Side-chain edits to a minibinder against a Hypholoma sublateritium B30.2/SPRY domain-containing protein

Target sequence: MGGTFKITDASGATDTQCFVTKYTNSGGSDDWFAIGVAEQSWARGPGWELVAFRNGTADSHRRGWYLNIPQGATVLVTFYGFDRDLGLSYA

Starting binder sequence: SLKYKKVMEKIMNDIEKLVKKLMKRNPNVIIDVENFKKRSIEDAGEFSDKEDFKERVEQIFKFLKAMFPEKDYKELEKVAEKALKKVEKLQ

Backbone model:
Amino acid sequence: MGGTFKITDASGATDTQCFVTKYTNSGGSDDWFAIGVAEQSWARGPGWELVAFRNGTADSHRRGWYLNIPQGATVLVTFYGFDRDLGLSYA
Amino acid sequence: SLKYKKVMEKIMNDIEKLVKKLMKRNPNVIIDVENFKKRSIEDAGEFSDKEDFKERVEQIFKFLKAMFPEKDYKELEKVAEKALKKVEKLQ
């Protein structure tokens, strides 16, 4: 049994992109995608996940995180911009 | 298993050196390198299948290619090739 990984953008920017690695049977993008206004959600295997954020129109800022997803948990990830830590909420 | 953890430690030593160099070259790219190394090694201890472990190593390099610009791809690919050779020797 895996967990759930949900991503939202609270940076105030309109050009934020996200990259969520695929591995094993875990969902993900393996490409840059625009987060937009809608929550993005994937079923993920438990353990450590790699997620990256960047400006959509420039390569000036990129920030990546190694996250833990506990078995059976929902992890809501909130991006607040490149100069702040991710917001993490667990259910 | 311990064997995957030991191999990942060798791989992450090479990755750590390269990523620190690339972050100096690209000051707007932010990764907590010590945390990334430590957690990648810990996560490797939970693998029991070589093909799953290989996929994890490949996913790490997909993440790194997402984090750095194309000018750095040749250096990343060189370290990736060295890493995958270490994985293949686990036969």

The target site combines strand residues, including Phe19, Trp48, Leu50, Ala52 and Arg62 to Tyr66, with loops bearing Tyr23, Asp30 and Trp32. The 91-residue binder meets it with a loop and its second and third helices. All structures and outcomes here are predictions from a structural model, plausible but not verified by experiment. Each design is made from and compared with the reference, the best design so far. Residues below are the binder's unless marked as the target's.

1. The edits p.Ser40Asn and p.Ala66Leu are disfavored by the calculation. Asn40, in helix 2, adds a hydrogen bond to target Tyr66, while Leu66, in helix 3, keeps alanine's contacts with target Phe19 and Trp32. Phe63 shifts from target Ala52 toward Phe19, possibly a sign of crowding.

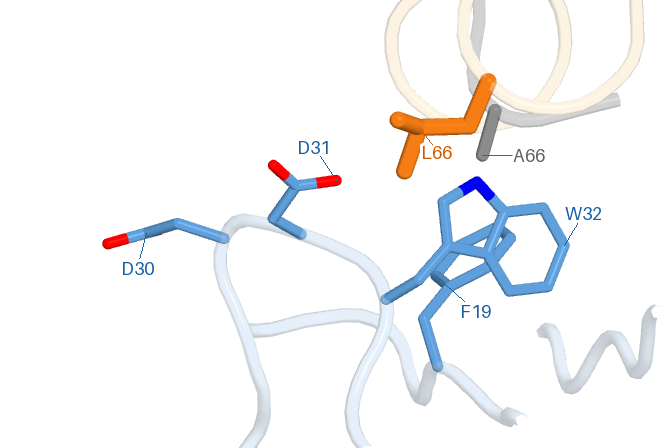
Edit p.Ala66Leu beside target Phe19, Asp30 and Trp32, with the old side chain gray, the new one orange and target residues blue. The close-ups each come from a single predicted structure, whose polar contacts are dashed; only those that persist from model to model count as bonds in the text.

2. Together, p.Arg39Glu and p.Met67Ala are predicted to impair binding. Glu39, in helix 2, loses arginine's contact with target Trp48. Ala67, in helix 3, gives up methionine's packing on target Ala52 and Arg62 to Gly64, probably leaving that surface underfilled.

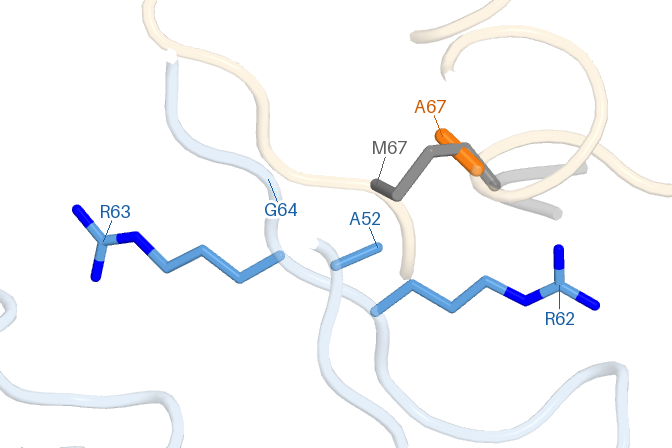
Position 67 with p.Met67Ala, near target Ala52, Arg62, Arg63 and Gly64.

3. The pair p.Arg39Asn and p.Asp43His is predicted to be beneficial and becomes the reference. Asn39 still lies against target Trp48 and Tyr66 and adds a backbone hydrogen bond to the latter. His43, a turn further along, keeps aspartate's contact with target Trp48 and hydrogen-bonds to target Tyr66. Neutral polar groups may suit these aromatics, which offer both rings and hydrogen-bonding atoms.

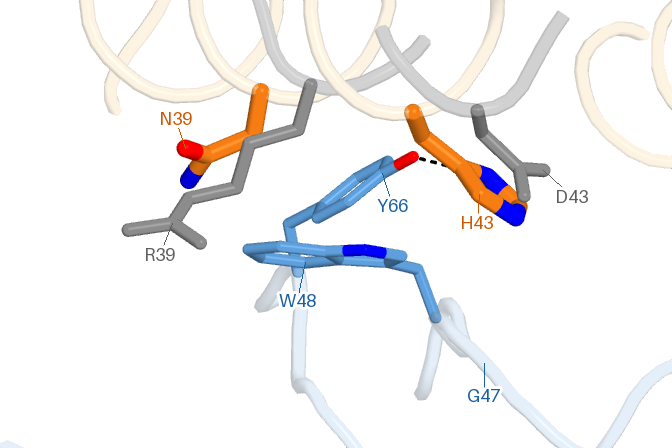
Edits p.Arg39Asn and p.Asp43His with target Gly47, Trp48 and Tyr66.

4. For p.Lys62Glu with p.Phe68Met, the predicted effect is negative. Lys62, in helix 3, forms a salt bridge with target Asp30 and a hydrogen bond to the target Lys22 backbone; glutamate loses both. Charge reversal plausibly outweighs the new backbone bond from loop residue Met68 to target Arg62.

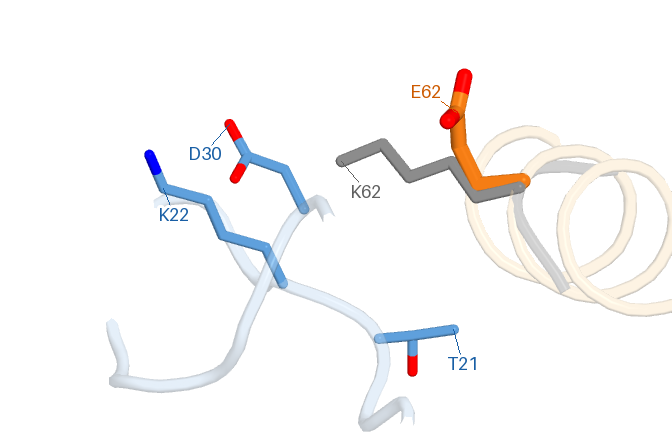
Edit p.Lys62Glu and target Thr21, Lys22 and Asp30.

5. The calculation disfavors p.Ile30Val with p.Glu55Tyr. Val30 preserves the loop's backbone pairing with target Arg62 and Gly64. Tyr55, in helix 3, still rests on target Tyr23 and Thr24, but trades glutamate's hydrogen bonds to target Thr24 for bonding to the target Lys22 backbone. These modest changes do not clearly explain the result.

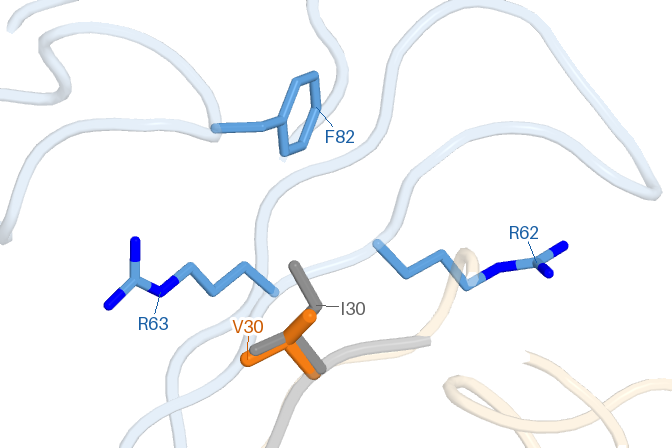
Edit p.Ile30Val near target Arg62, Arg63 and Phe82.

6. Combining p.Glu42Gln and p.Ser48Lys is predicted to be neutral, and the reference stands. Gln42, in helix 2, settles against target Trp48, which glutamate only grazes. Loop position 48 makes no lasting target contact as either residue.

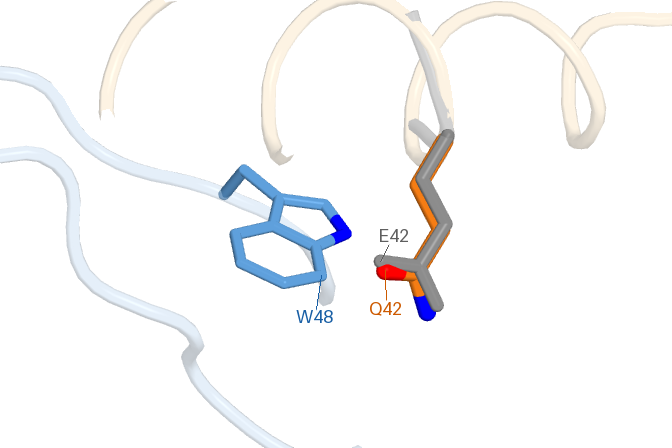
Edit p.Glu42Gln next to target Trp48.

7. The design with p.Asn39Leu and p.Glu55Lys is predicted to be deleterious. Leu39 keeps the packing on target Trp48 and Tyr66 but lacks the backbone hydrogen bond seen with asparagine. Lys55 leaves target Tyr23 and Thr24. Either change could be responsible.

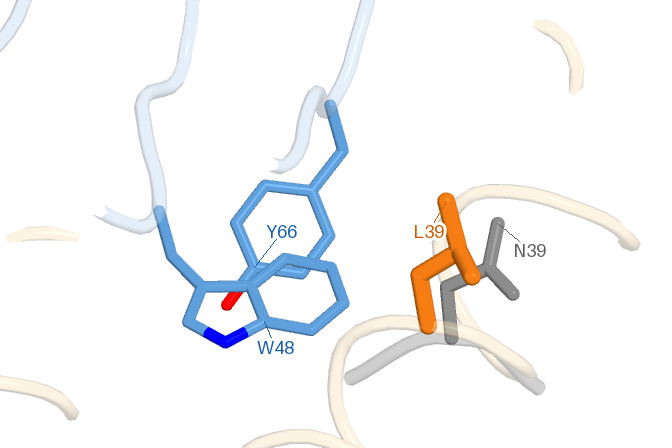
Edit p.Asn39Leu with target Trp48 and Tyr66.

8. Introducing p.Arg56Met and p.Ala66Asn is predicted to impair binding. Arg56, in helix 3, hydrogen-bonds to target Tyr66 and the target Trp48 backbone. Methionine cannot replace these guanidinium bonds and contacts target Tyr23 instead. Asn66 adds bulk and polarity without finding new partners.

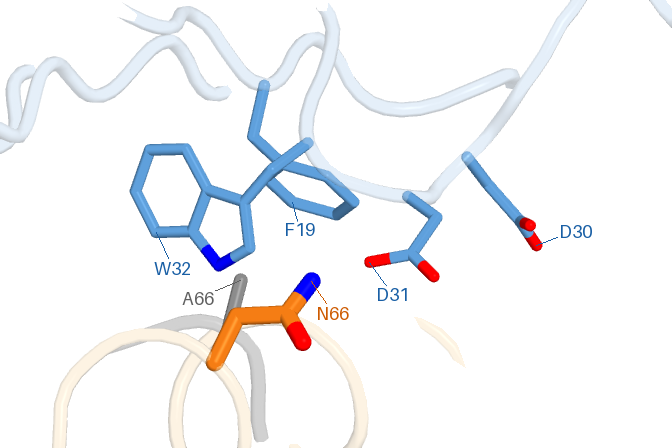
Edit p.Ala66Asn among target Phe19, Asp30 and Trp32.

9. The predicted effect of p.Glu55Gly and p.Arg56Pro is negative. Gly55 loses contact with the target, and Pro56 rests on target Tyr23 without arginine's hydrogen bonds. Adjacent glycine and proline may also destabilize helix 3.

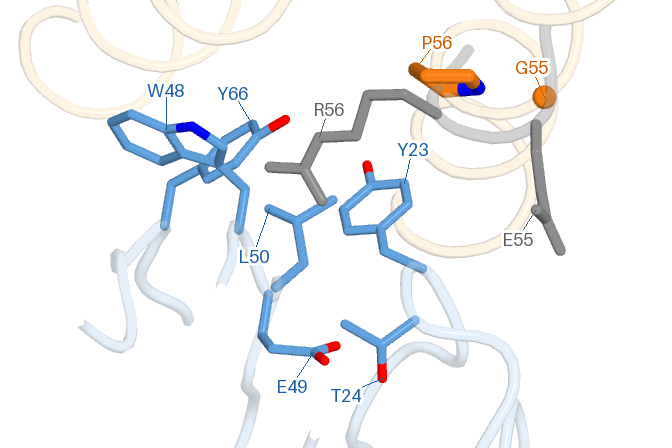
Edits p.Glu55Gly and p.Arg56Pro near target Tyr23, Thr24, Trp48 and Tyr66.

10. Paired, p.Ile30Lys and p.Phe36Val are disfavored by the calculation. Lys30 retains the loop's backbone pairing, though it brings positive charge beside target Arg63. In helix 2, Phe36 spans target Leu50 and Tyr66, whereas valine reaches only the tyrosine, suggesting a loss of hydrophobic burial.

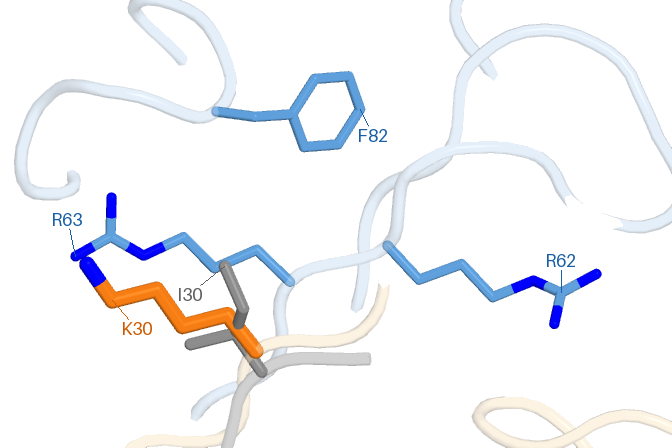
Edit p.Ile30Lys beside target Arg62, Arg63 and Phe82.

11. The edits p.Glu46Tyr and p.Arg56Phe are predicted to be deleterious. Tyr46, in helix 2, loses glutamate's marginal contact with target Trp48. Phe56 lies against that tryptophan but forfeits arginine's hydrogen bonds, for which aromatic packing appears a poor substitute.

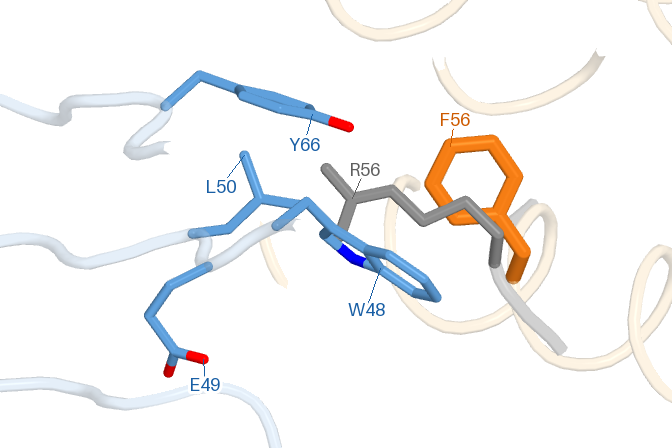
Edit p.Arg56Phe with target Trp48, Leu50 and Tyr66.

12. Together, p.Val29Thr and p.Glu55Ile are predicted to improve binding and give the new reference. Loop residue Thr29, like valine, only brushes target Arg62, and Ile55 gives up glutamate's contacts with target Tyr23 and Thr24. The gain may be indirect: Arg56 now hydrogen-bonds to target Tyr23, Asn39 bonds to the target Tyr66 backbone, and Glu46 meets target Trp48. The same contacts appear in the disfavored design 4, however, so they are not a sufficient explanation.

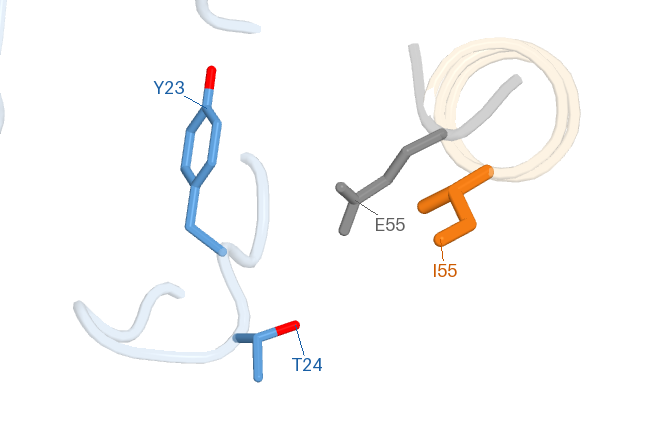
Edit p.Glu55Ile near target Tyr23 and Thr24.

13. The calculation strongly disfavors p.Asn39Ile with p.Met67Glu. Ile39 keeps the aromatic contacts but cannot hydrogen-bond to the target Tyr66 backbone as asparagine does. Glu67 bonds to the target Gly64 backbone, yet retains only target Arg63 from methionine's packing. A carboxylate is probably costly in this sheltered position.

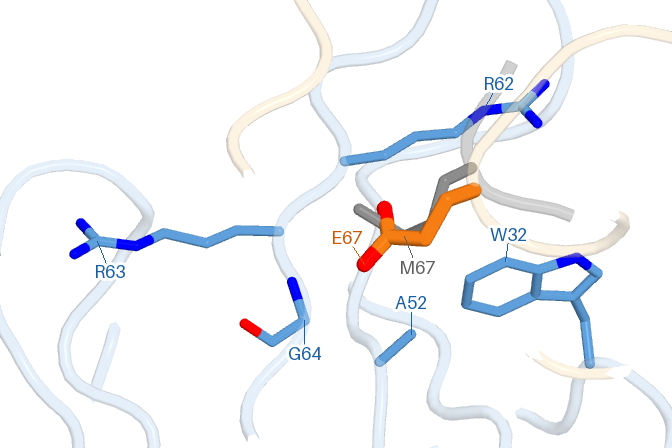
Edit p.Met67Glu with target Trp32, Ala52 and Arg62 to Gly64.

14. For p.Glu42Gln with p.Ala66His, the predicted effect is strongly negative. Gln42 contacts target Trp48 as glutamate does. His66 extends to target Asp30 and Asp31, while Phe63 loses target Ala52 and Gln59 loses its hydrogen bond to target Asp30. Since design 6 tolerates Gln42, albeit in an earlier reference, crowding by histidine is the likelier cause.

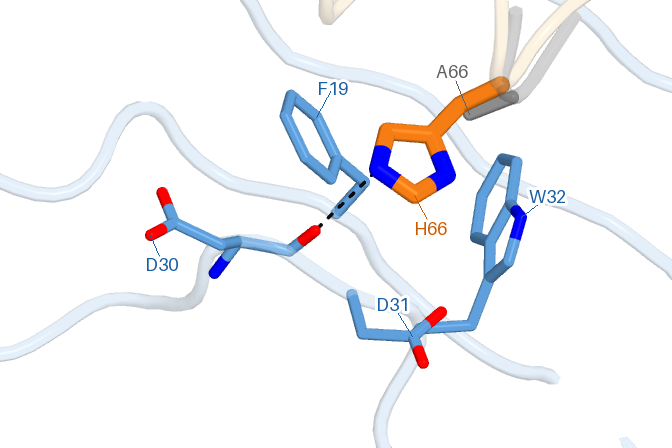
Edit p.Ala66His among target Phe19, Asp30, Asp31 and Trp32.

15. The combination of p.His43Trp and p.Phe63Met is predicted to impair binding severely. Trp43 turns toward target Pro46 and Gly47, abandoning histidine's hydrogen bond to target Tyr66. In helix 3, Phe63 covers target Phe19, Leu50, Ala52 and Gly64; methionine keeps only Leu50 of these and adds target Thr21. A broad ring seems to fill this hydrophobic patch better.

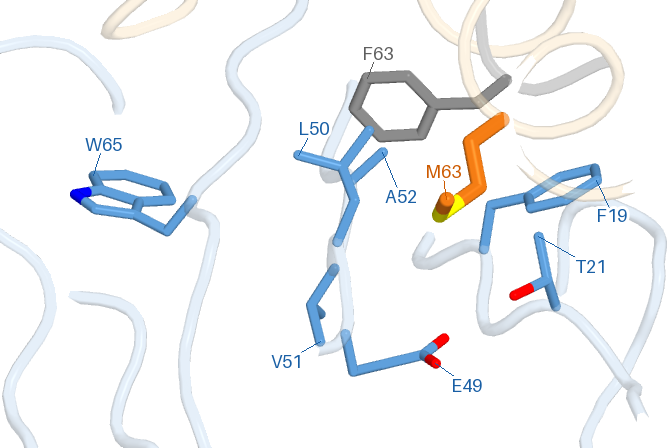
Edit p.Phe63Met near target Phe19, Thr21, Leu50 and Ala52.

16. The edits p.Ile31Val and p.Ser40Gly are disfavored by the calculation. Loop position 31 remains peripheral to target Gly64. Gly40 largely loses serine's contact with target Tyr66, and Arg56 loses its hydrogen bonds to target Tyr23 and Tyr66, perhaps because glycine loosens helix 2.

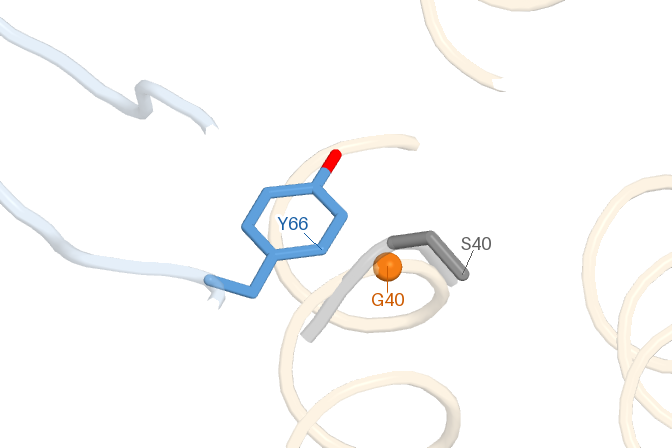
Edit p.Ser40Gly beside target Tyr66.

17. With p.Glu46Pro and p.Pro69Tyr, the predicted effect is negative. Loop residue Tyr69 gains contacts with target Asp59 and Arg62, which proline scarcely reaches. Pro46, however, loses glutamate's hydrogen bond and packing with target Trp48. Asn39 and Ser40 also lose contacts, consistent with a distorted helix 2.

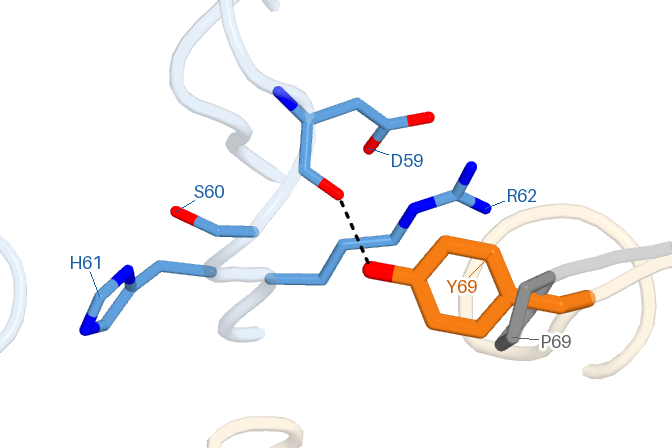
Edit p.Pro69Tyr with target Asp59 to Arg62.

18. The pair p.Met67Tyr and p.Pro69Lys is predicted to be strongly deleterious. Tyr67 covers methionine's patch and adds hydrogen bonds to the target backbone from Arg62 to Gly64. Lys69 forms a salt bridge with target Asp59 but approaches the like charge of target Arg62. Ile30, Ser40 and Glu46 lose packing, so the added bulk may displace the binder.

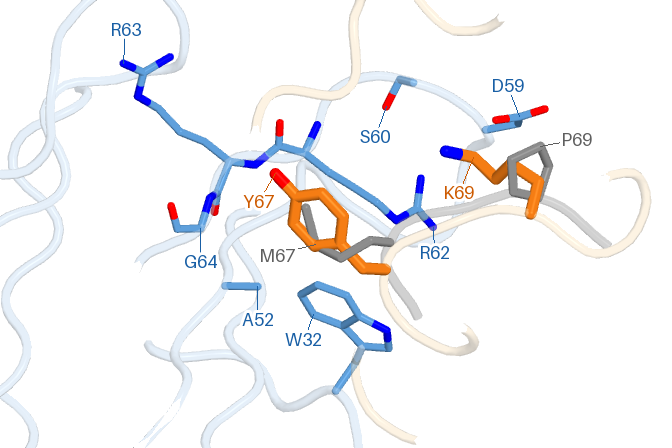
Edits p.Met67Tyr and p.Pro69Lys near target Ala52, Asp59 and Arg62 to Gly64.

The best design overall is design 12, carrying p.Val29Thr, p.Arg39Asn, p.Asp43His and p.Glu55Ile. The calculation favors it by a large margin over the start and models its interface with confidence.

Final binder sequence: SLKYKKVMEKIMNDIEKLVKKLMKRNPNTIIDVENFKKNSIEHAGEFSDKEDFKIRVEQIFKFLKAMFPEKDYKELEKVAEKALKKVEKLQ

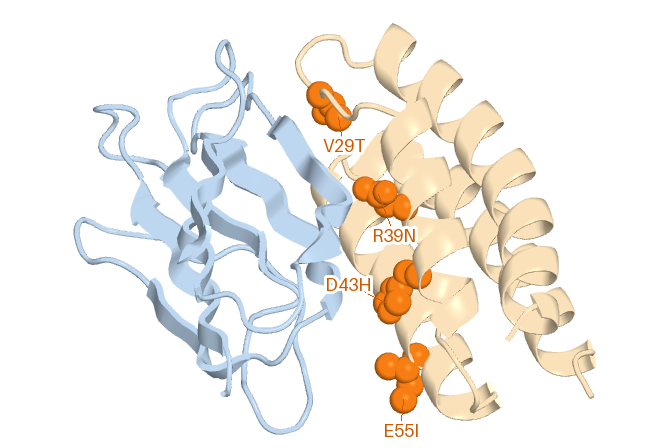
The final complex, with the target pale blue, the binder pale orange and side chains that differ from the start as orange spheres.

Because the edits come in pairs, preferences at single positions remain inferences. The predictions favor a hydrophobic center: Phe36 and Phe63 over target Leu50 and its neighbors, flexible Met67 along target Arg62 to Gly64, and small Ala66 against target Phe19 and Trp32. Beside it, Asn28 and Ile30 pair backbone to backbone with the target strand. Around target Trp48 and Tyr66, the predictions favor side chains that can hydrogen-bond as well as pack, namely Asn39, His43, Glu46 and Arg56, with small Ser40 alongside. Lys62 complements target Asp30, while position 55 need not touch the target.

The predictions argue against larger residues at 66, small, acidic or bulky replacements for Met67, loss of the rings at 36 and 63, nonpolar residues at 39 or 56, an acid at 62, and glycine or proline within the interface helices.